Editing a nanobody against a YezG family immunity protein

The target is a YezG family immunity protein from Gimesia.

Target sequence: MIEGIEQFYQEVADSIQDAIPEEWVTARMEGVFYRDSILYLGEYTRKADGVARSFTTNEQGRSAFKGIRELFGNAEQSLWGRAIFELNAEGKFDMKLDYDDCDEDGYAIYDEERESKEIEERHRRLTR

Starting nanobody, numbered sequentially rather than by an antibody scheme: EVQLVESGGGLVQAGGSLRLSCVASGITLSYNSMAWYRQPPGNERDWVATIFGKWKNYADSVKGRFTVSRDNAKNTLYLQMNSLEPEDTATYYCWDGHRDIWGQGTLVTVSS

Structures and outcomes alike are computed, so each verdict comes from a prediction and not from an experiment.

1. The first candidate combines F52L and W55F in CDR2. In the starting design, our initial baseline, Phe52 rests against the target's Tyr9, Gln10, Ala13, Leu87 and Phe93, where helix meets strands. Trp55 hydrogen-bonds to target Gln17 and also lies against Trp24, Leu87, Ala89 and Gly91. The predicted effect is strongly negative, and neither edit is kept. The nanobody can no longer be placed reliably. Shrinking both aromatics may leave this largely hydrophobic surface underfilled, but their effects cannot be separated.

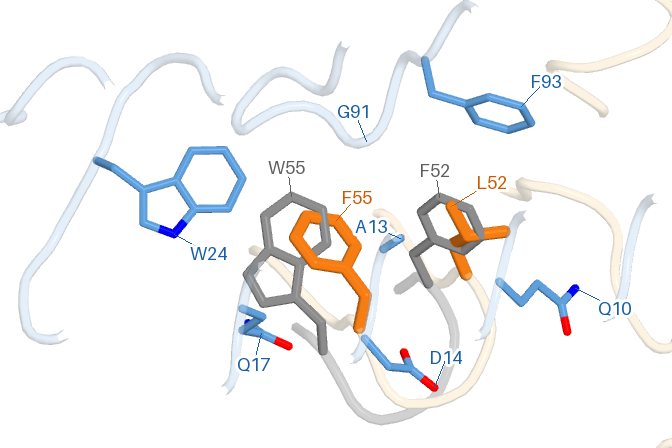
F52L and W55F, with old side chains in gray, new ones in orange and target residues, including Ala13, Gln17, Trp24 and Phe93, in blue. Dashes in these pictures mark polar contacts in a single prediction; the discussion ignores those that don't recur across predictions.

2. W55L replaces the same tryptophan, with its bond to target Gln17 and its contacts around Trp24 and Leu87, while leaving binder Phe52 alone. Computed binding goes up, and this candidate becomes the baseline. Leu55 only grazes target Gln17, Trp24, Asn88 and Ala89. Binder Lys54 gains contact with target Asp18, while binder Tyr37 loses its hydrogen bond to target Glu90. The leucine's own contacts do not explain the gain; perhaps a smaller residue lets the loop settle better against the helix.

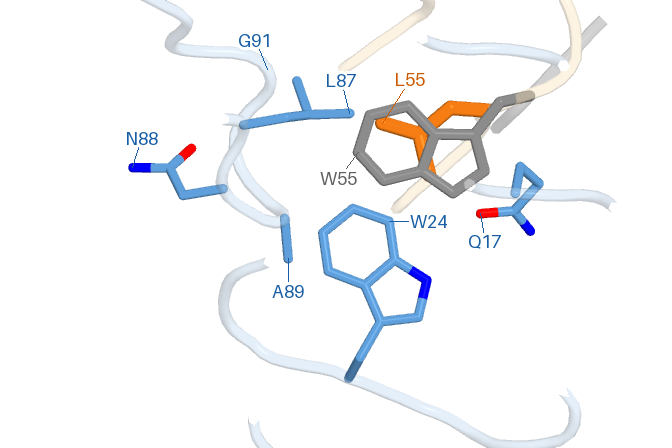
W55L beside target Gln17, Trp24, Leu87, Asn88, Ala89 and Gly91.

3. In CDR1, Y31I changes a tyrosine that lies along the target helix at Glu6, Gln7 and Gln10. Computed binding drops sharply, so Tyr31 stays. No dependable binding mode emerges. A flat ring with a hydroxyl probably suits these polar side chains better than a short, branched hydrocarbon does.

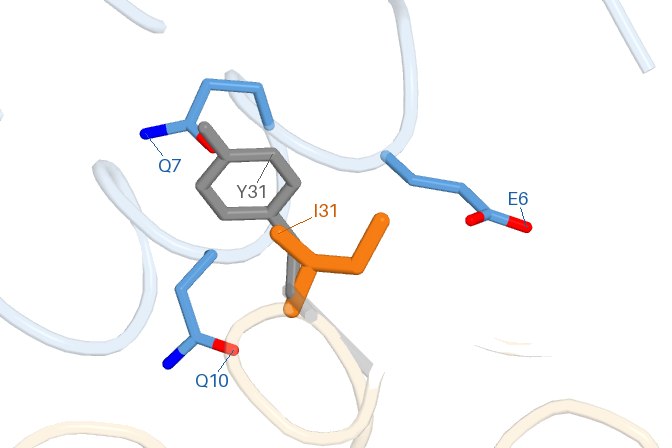
Y31I with target Glu6, Gln7 and Gln10.

4. T50N alters a CDR2 threonine that sits against Glu90, in a target loop, and hydrogen-bonds to its backbone. The predicted effect is large and negative, and the baseline stands. The complex is too uncertain to assign contacts. Asparagine can also donate a hydrogen bond, but its donor sits farther out, which may spoil a close fit to the backbone.

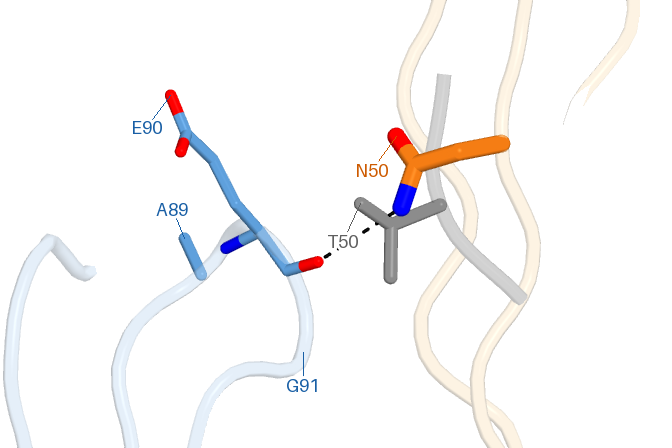
T50N next to target Ala89, Glu90 and Gly91.

5. With K54L, the edit falls on a CDR2 lysine that touches target Asp14 and Asp18, bonding to the former through its own backbone and forming a salt bridge with the latter. Computed binding goes far down, and the edit is dropped. The model finds no settled arrangement. Leucine could in principle keep the backbone bond, so the likelier cost is losing a positive charge beside two carboxylates.

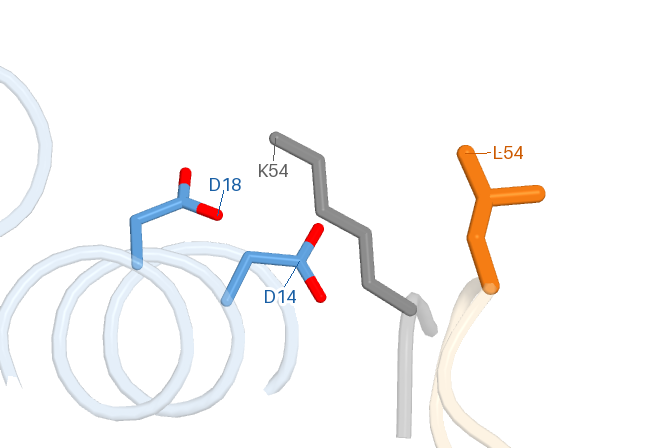
K54L, overlaid on the baseline pose, with target Asp14 and Asp18.

6. This candidate pairs F52N with K54Y, changing both the ring that lies on target Ala13, Leu87 and Phe93 and the lysine that meets Asp14 and Asp18. The predicted effect is heavily negative, leaving the baseline unchanged. There is no trustworthy complex to inspect. A small amide probably covers the hydrophobic patch poorly, and tyrosine cannot form the salt bridge; either loss might be enough.

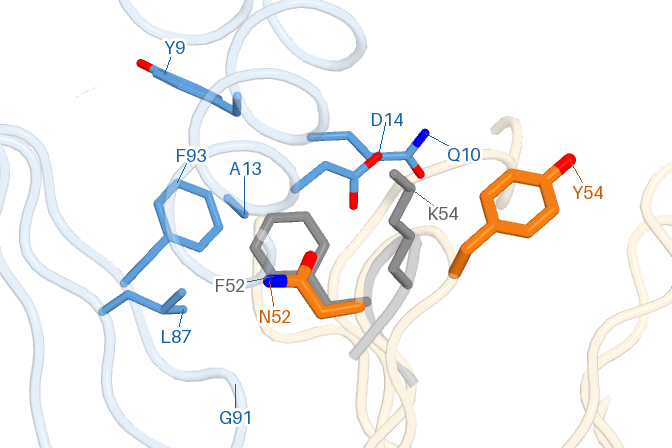
F52N and K54Y, superimposed on the baseline pose, near target Ala13, Asp14, Leu87 and Phe93.

7. Y31N comes together with G53R. Binder Tyr31 covers target Glu6, Gln7 and Gln10, while Gly53 in CDR2 just brushes target Gln10 and Asp14. Computed binding falls steeply, and both edits are discarded. The nanobody's position becomes uncertain. Asparagine offers less surface than the ring, and arginine may not fit so near the helix, though this pair cannot tell us which matters more.

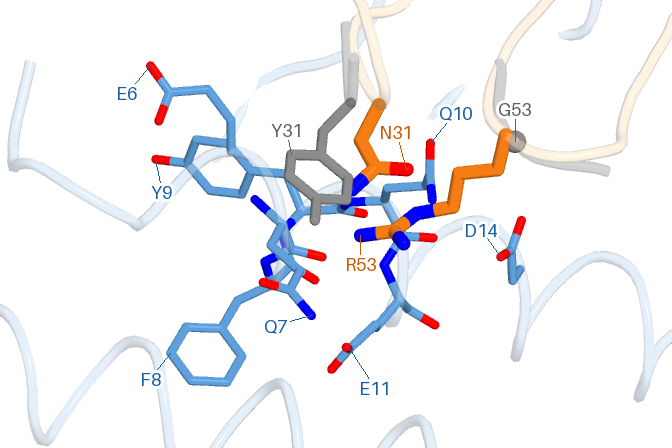
Y31N and G53R, laid onto the baseline pose, along target Glu6 through Glu11 and Asp14.

8. G53A adds only a methyl group to the glycine that skims target Gln10 and Asp14. The predicted effect is strongly negative, so glycine remains. No reliable docking survives. There may be no room for a side chain here, or the CDR2 loop may need backbone angles that only glycine adopts easily. Sparse contacts need not mean that a position is free to vary.

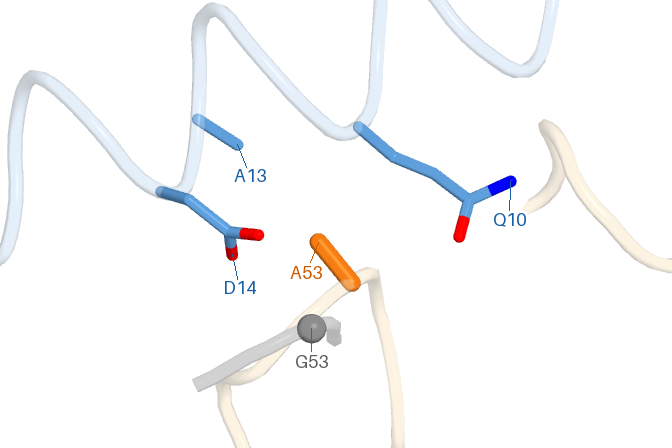
G53A facing target Gln10, Ala13 and Asp14.

9. S30T and Y31D change neighbours in CDR1. Ser30 lightly touches target Gln10, and Tyr31 spans target Glu6, Gln7 and Gln10. Computed binding goes down a long way, and neither edit carries forward. The prediction gives no firm interface. Aspartate removes the ring and would put a negative charge near target Glu6, a plausible cause, although the threonine may contribute.

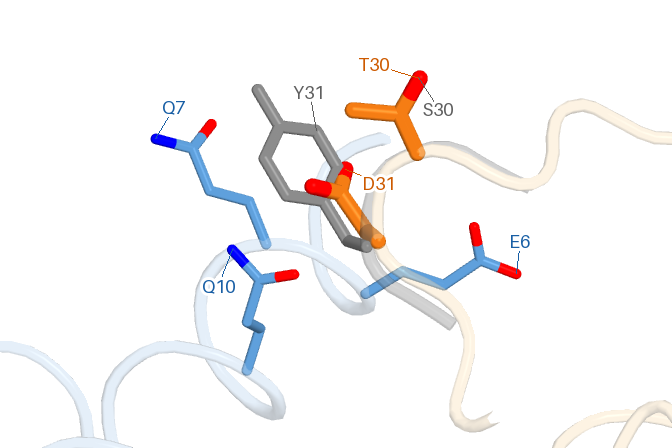
S30T and Y31D with target Glu6, Gln7 and Gln10.

10. Y31I appears again, now with G97D in CDR3. The tyrosine contacts target Glu6, Gln7 and Gln10, and the glycine only just reaches target Phe93. The predicted effect is large and negative, and the baseline holds. The binding mode is unresolved. Since Y31I alone does comparable damage, we learn only that G97D does not rescue it.

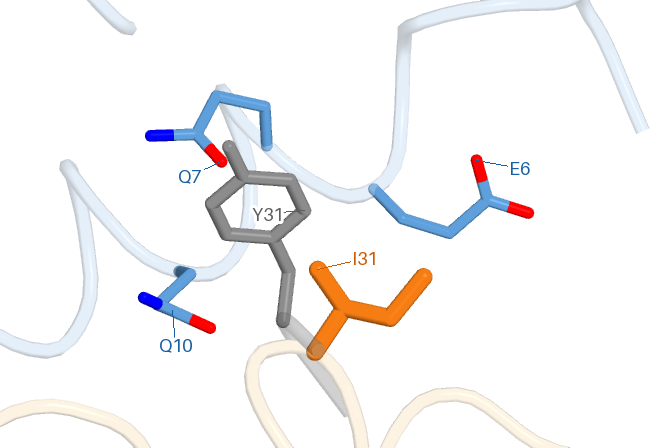
Y31I beside target Glu6, Gln7 and Gln10.

11. G53D puts a carboxylate where glycine makes glancing contact with target Gln10 and Asp14. Computed binding drops severely, and the edit is set aside. The nanobody has no well-defined placement. Repulsion from target Asp14 could add to the cost, but neutral alanine also fares badly, so space or backbone shape is the simpler explanation.

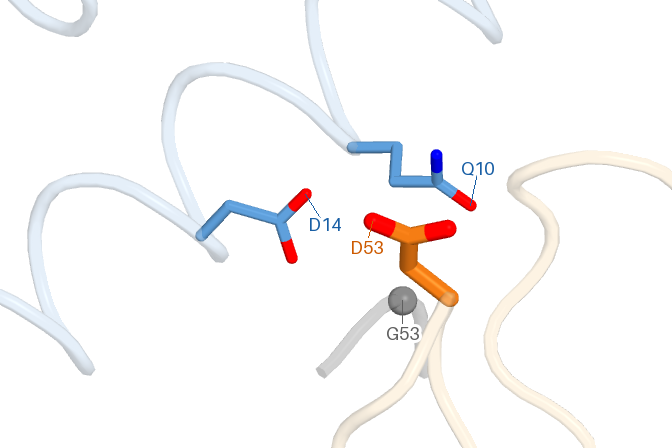
G53D, overlaid on the baseline pose, with target Gln10 and Asp14.

12. T50D and F52T together replace the threonine bonded to the backbone of target Glu90 and the phenylalanine lying across target Tyr9, Gln10, Ala13, Leu87 and Phe93. The predicted effect is sharply negative, so both original residues stay. New contacts cannot be read with confidence. Aspartate would bring like charge toward target Glu90, and threonine probably cannot fill the ring's space, but neither edit is isolated.

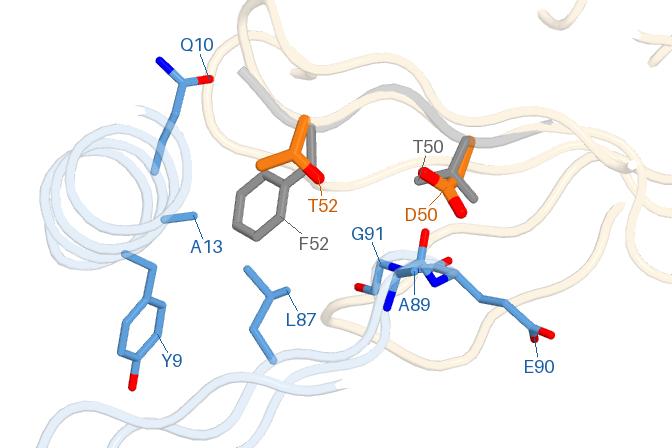
T50D and F52T, placed on the baseline pose, near target Tyr9, Gln10, Ala13, Leu87 and Glu90.

13. S30H is combined with S33D in CDR1. Ser30 grazes target Gln10, whereas Ser33 hydrogen-bonds to the backbone of target Gly91 and rests against Phe93. Computed binding goes down greatly, and the pair is not retained. No convincing complex forms in the model. Burying a carboxylate between backbone and an aromatic ring is likely to be costly, though the histidine cannot be cleared of blame.

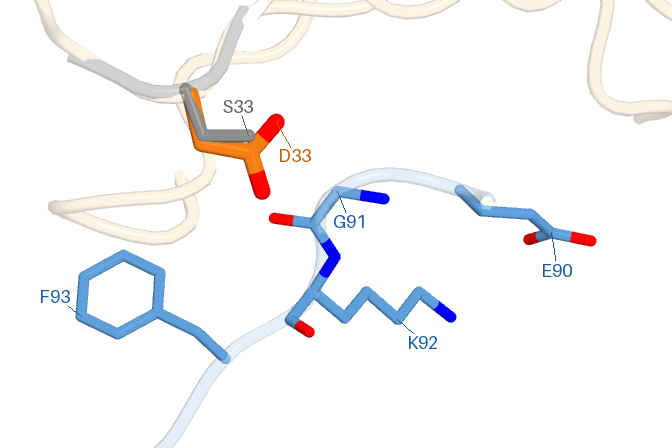
S33D, superimposed on the baseline pose, with target Glu90, Gly91, Lys92 and Phe93.

14. N32F and H98F introduce phenylalanines into CDR1 and CDR3. Asn32 has only a faint contact with target Glu6, and His98 lies against target Glu6, Tyr9 and Phe93. The predicted effect is strongly negative, and the baseline is unchanged. Phe32 makes a backbone hydrogen bond to target Gln10, and Phe98 keeps the histidine's partners while adding target Met1. Binder Thr50 also gains contact with target Gly91, and binder Arg99 a salt bridge to Glu6. These added contacts do not explain the loss. Possibly nonpolar rings are poor neighbours for the target's charged Glu6.

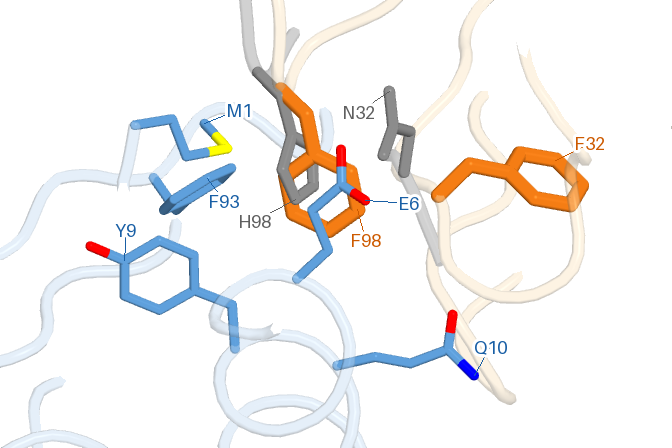
N32F and H98F among target Met1, Glu6, Tyr9, Gln10 and Phe93.

15. H98I changes only the histidine that meets target Glu6, Tyr9 and Phe93. Computed binding falls a great deal, and the edit is dropped. The model cannot position the nanobody securely. This site borders both a carboxylate and aromatic rings, so a purely hydrocarbon side chain may satisfy only part of its surroundings.

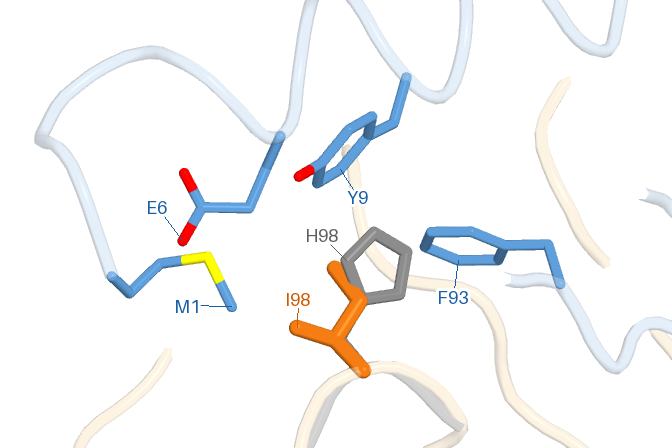
H98I with target Met1, Glu6, Tyr9 and Phe93.

16. N32H substitutes histidine for the asparagine that scarcely reaches target Glu6. The predicted effect is positive, and the baseline now carries W55L and N32H. His32 lies against target Glu6 and hydrogen-bonds to it, and the bond from binder Tyr37 to target Glu90 returns. The imidazole probably helps by combining a ring's surface with a donor for the carboxylate, which phenylalanine lacks.

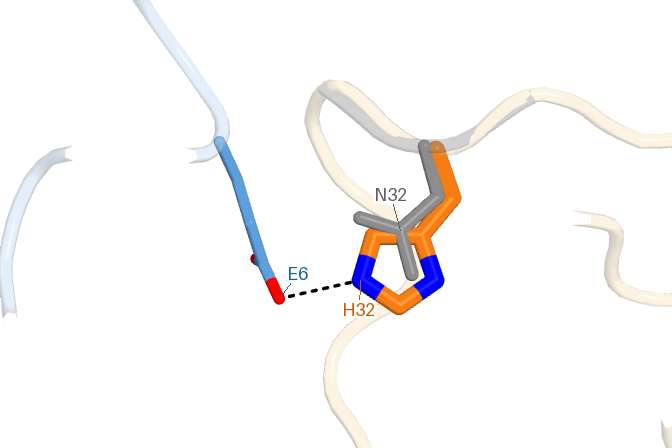
N32H next to target Glu6.

17. K56I and H98T arrive together. Lys56 in CDR2 has no consistent contact with the target, and His98 in this baseline touches target Glu6 and Phe93. Computed binding goes up, and both edits join the baseline. Ile56 likewise finds no steady partner, and Thr98 keeps the histidine's. Binder Leu55 now rests against target Trp24 and Leu87, while binder Tyr37 loses its bond to Glu90 and binder Trp95 its contact with Gly91. Better seating of Leu55 may account for the gain, and threonine retains a polarity that isoleucine lacks at position 98, but neither edit can take the credit alone.

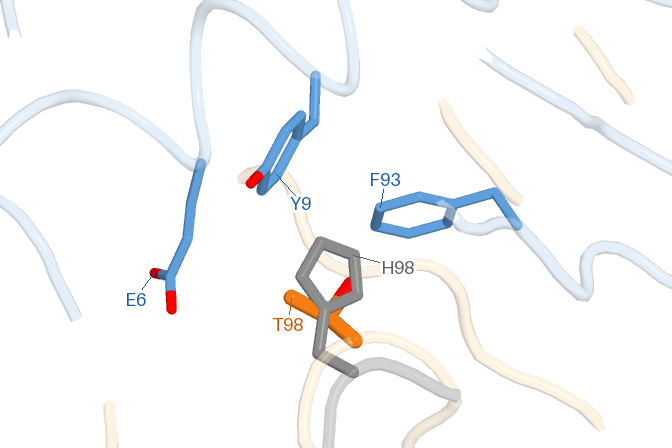
H98T with target Glu6, Tyr9 and Phe93.

18. R99H replaces a CDR3 arginine that forms a salt bridge with target Glu6. Computed binding is essentially unchanged, so the baseline keeps arginine. His99 hydrogen-bonds to the same glutamate, which suggests that one polar interaction can stand in for the other.

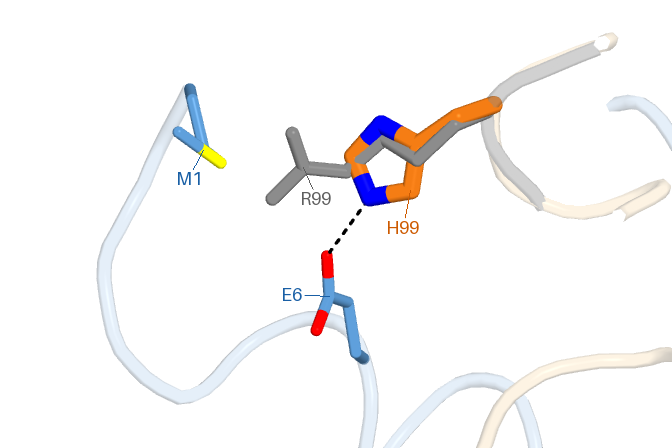
R99H beside target Met1 and Glu6.

19. R99Y exchanges that arginine, still paired with target Glu6, for tyrosine. The predicted effect is about neutral, and the edit is not adopted. Tyr99 contacts target Met1 and Glu6 and hydrogen-bonds to the latter, and binder Trp95 regains target Gly91. However, binder His32 loses its hydrogen bond to Glu6, and binder Thr98 its contact there. The gains and losses may cancel as these side chains compete for one glutamate.

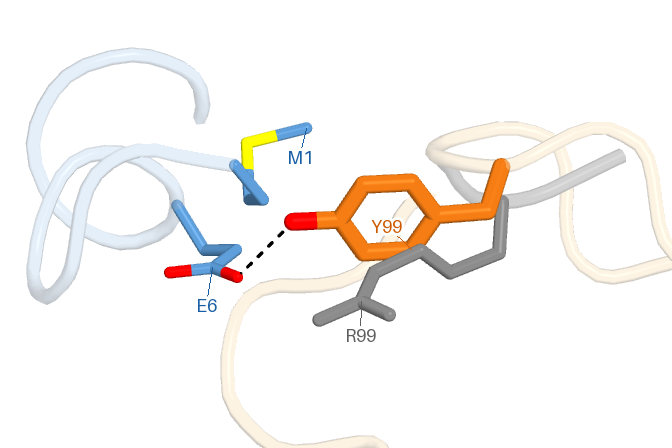
R99Y beside target Met1 and Glu6.

The best design overall is candidate 17, which carries N32H, W55L, K56I and H98T. Its computed binding is far above that of the start, and its interface is predicted with confidence.

Final sequence: EVQLVESGGGLVQAGGSLRLSCVASGITLSYHSMAWYRQPPGNERDWVATIFGKLINYADSVKGRFTVSRDNAKNTLYLQMNSLEPEDTATYYCWDGTRDIWGQGTLVTVSS

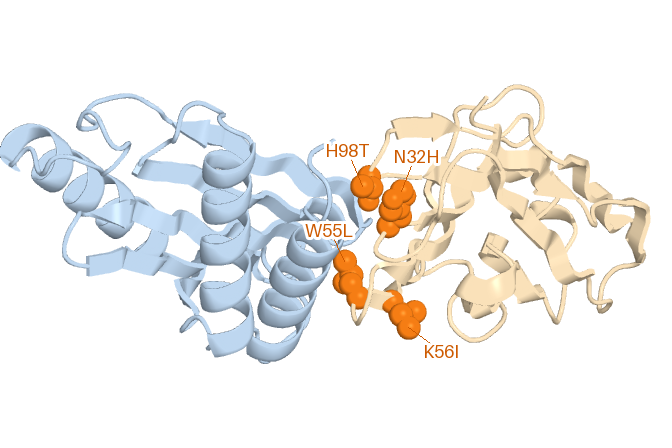
The whole final complex, with the target in pale blue, the nanobody in pale orange and the side chains changed by N32H, W55L, K56I and H98T as orange spheres.

Along the target's helix, the predictions favor a binder that matches polar and acidic side chains. Binder Tyr31 covers target Glu6, Gln7 and Gln10, His32 offers Glu6 a hydrogen bond, and Lys54 supplies positive charge beside target Asp14 and Asp18. Binder position 98 appears to prefer some polarity, as in histidine or threonine. Position 99 is more tolerant, with arginine, histidine and tyrosine all engaging target Glu6 and faring about equally.

Toward the strands, the favored design covers target Ala13, Leu87 and Phe93 with the aromatic Phe52, although that position is never edited alone. Beside target Trp24 and Leu87, leucine is preferred to tryptophan at binder position 55. The binder's small polar Ser33, Thr50 and Asn57 bond to the target backbone at Gly91, Glu90 and Ala89, respectively. Binder Trp47 on target Glu90, Trp95 on Lys92 and Asp60 paired with Lys47 complete the modelled interface, though these, like Asn57, are untested.

The predictions argue against adding a side chain at binder Gly53, giving up the ring at 31 or the charge at 54, lengthening Thr50, or making 98 purely hydrophobic. Less directly, since the evidence comes from paired edits, they also discourage shrinking Phe52 or placing aspartate at binder positions 31, 33 or 50, facing an already acidic surface.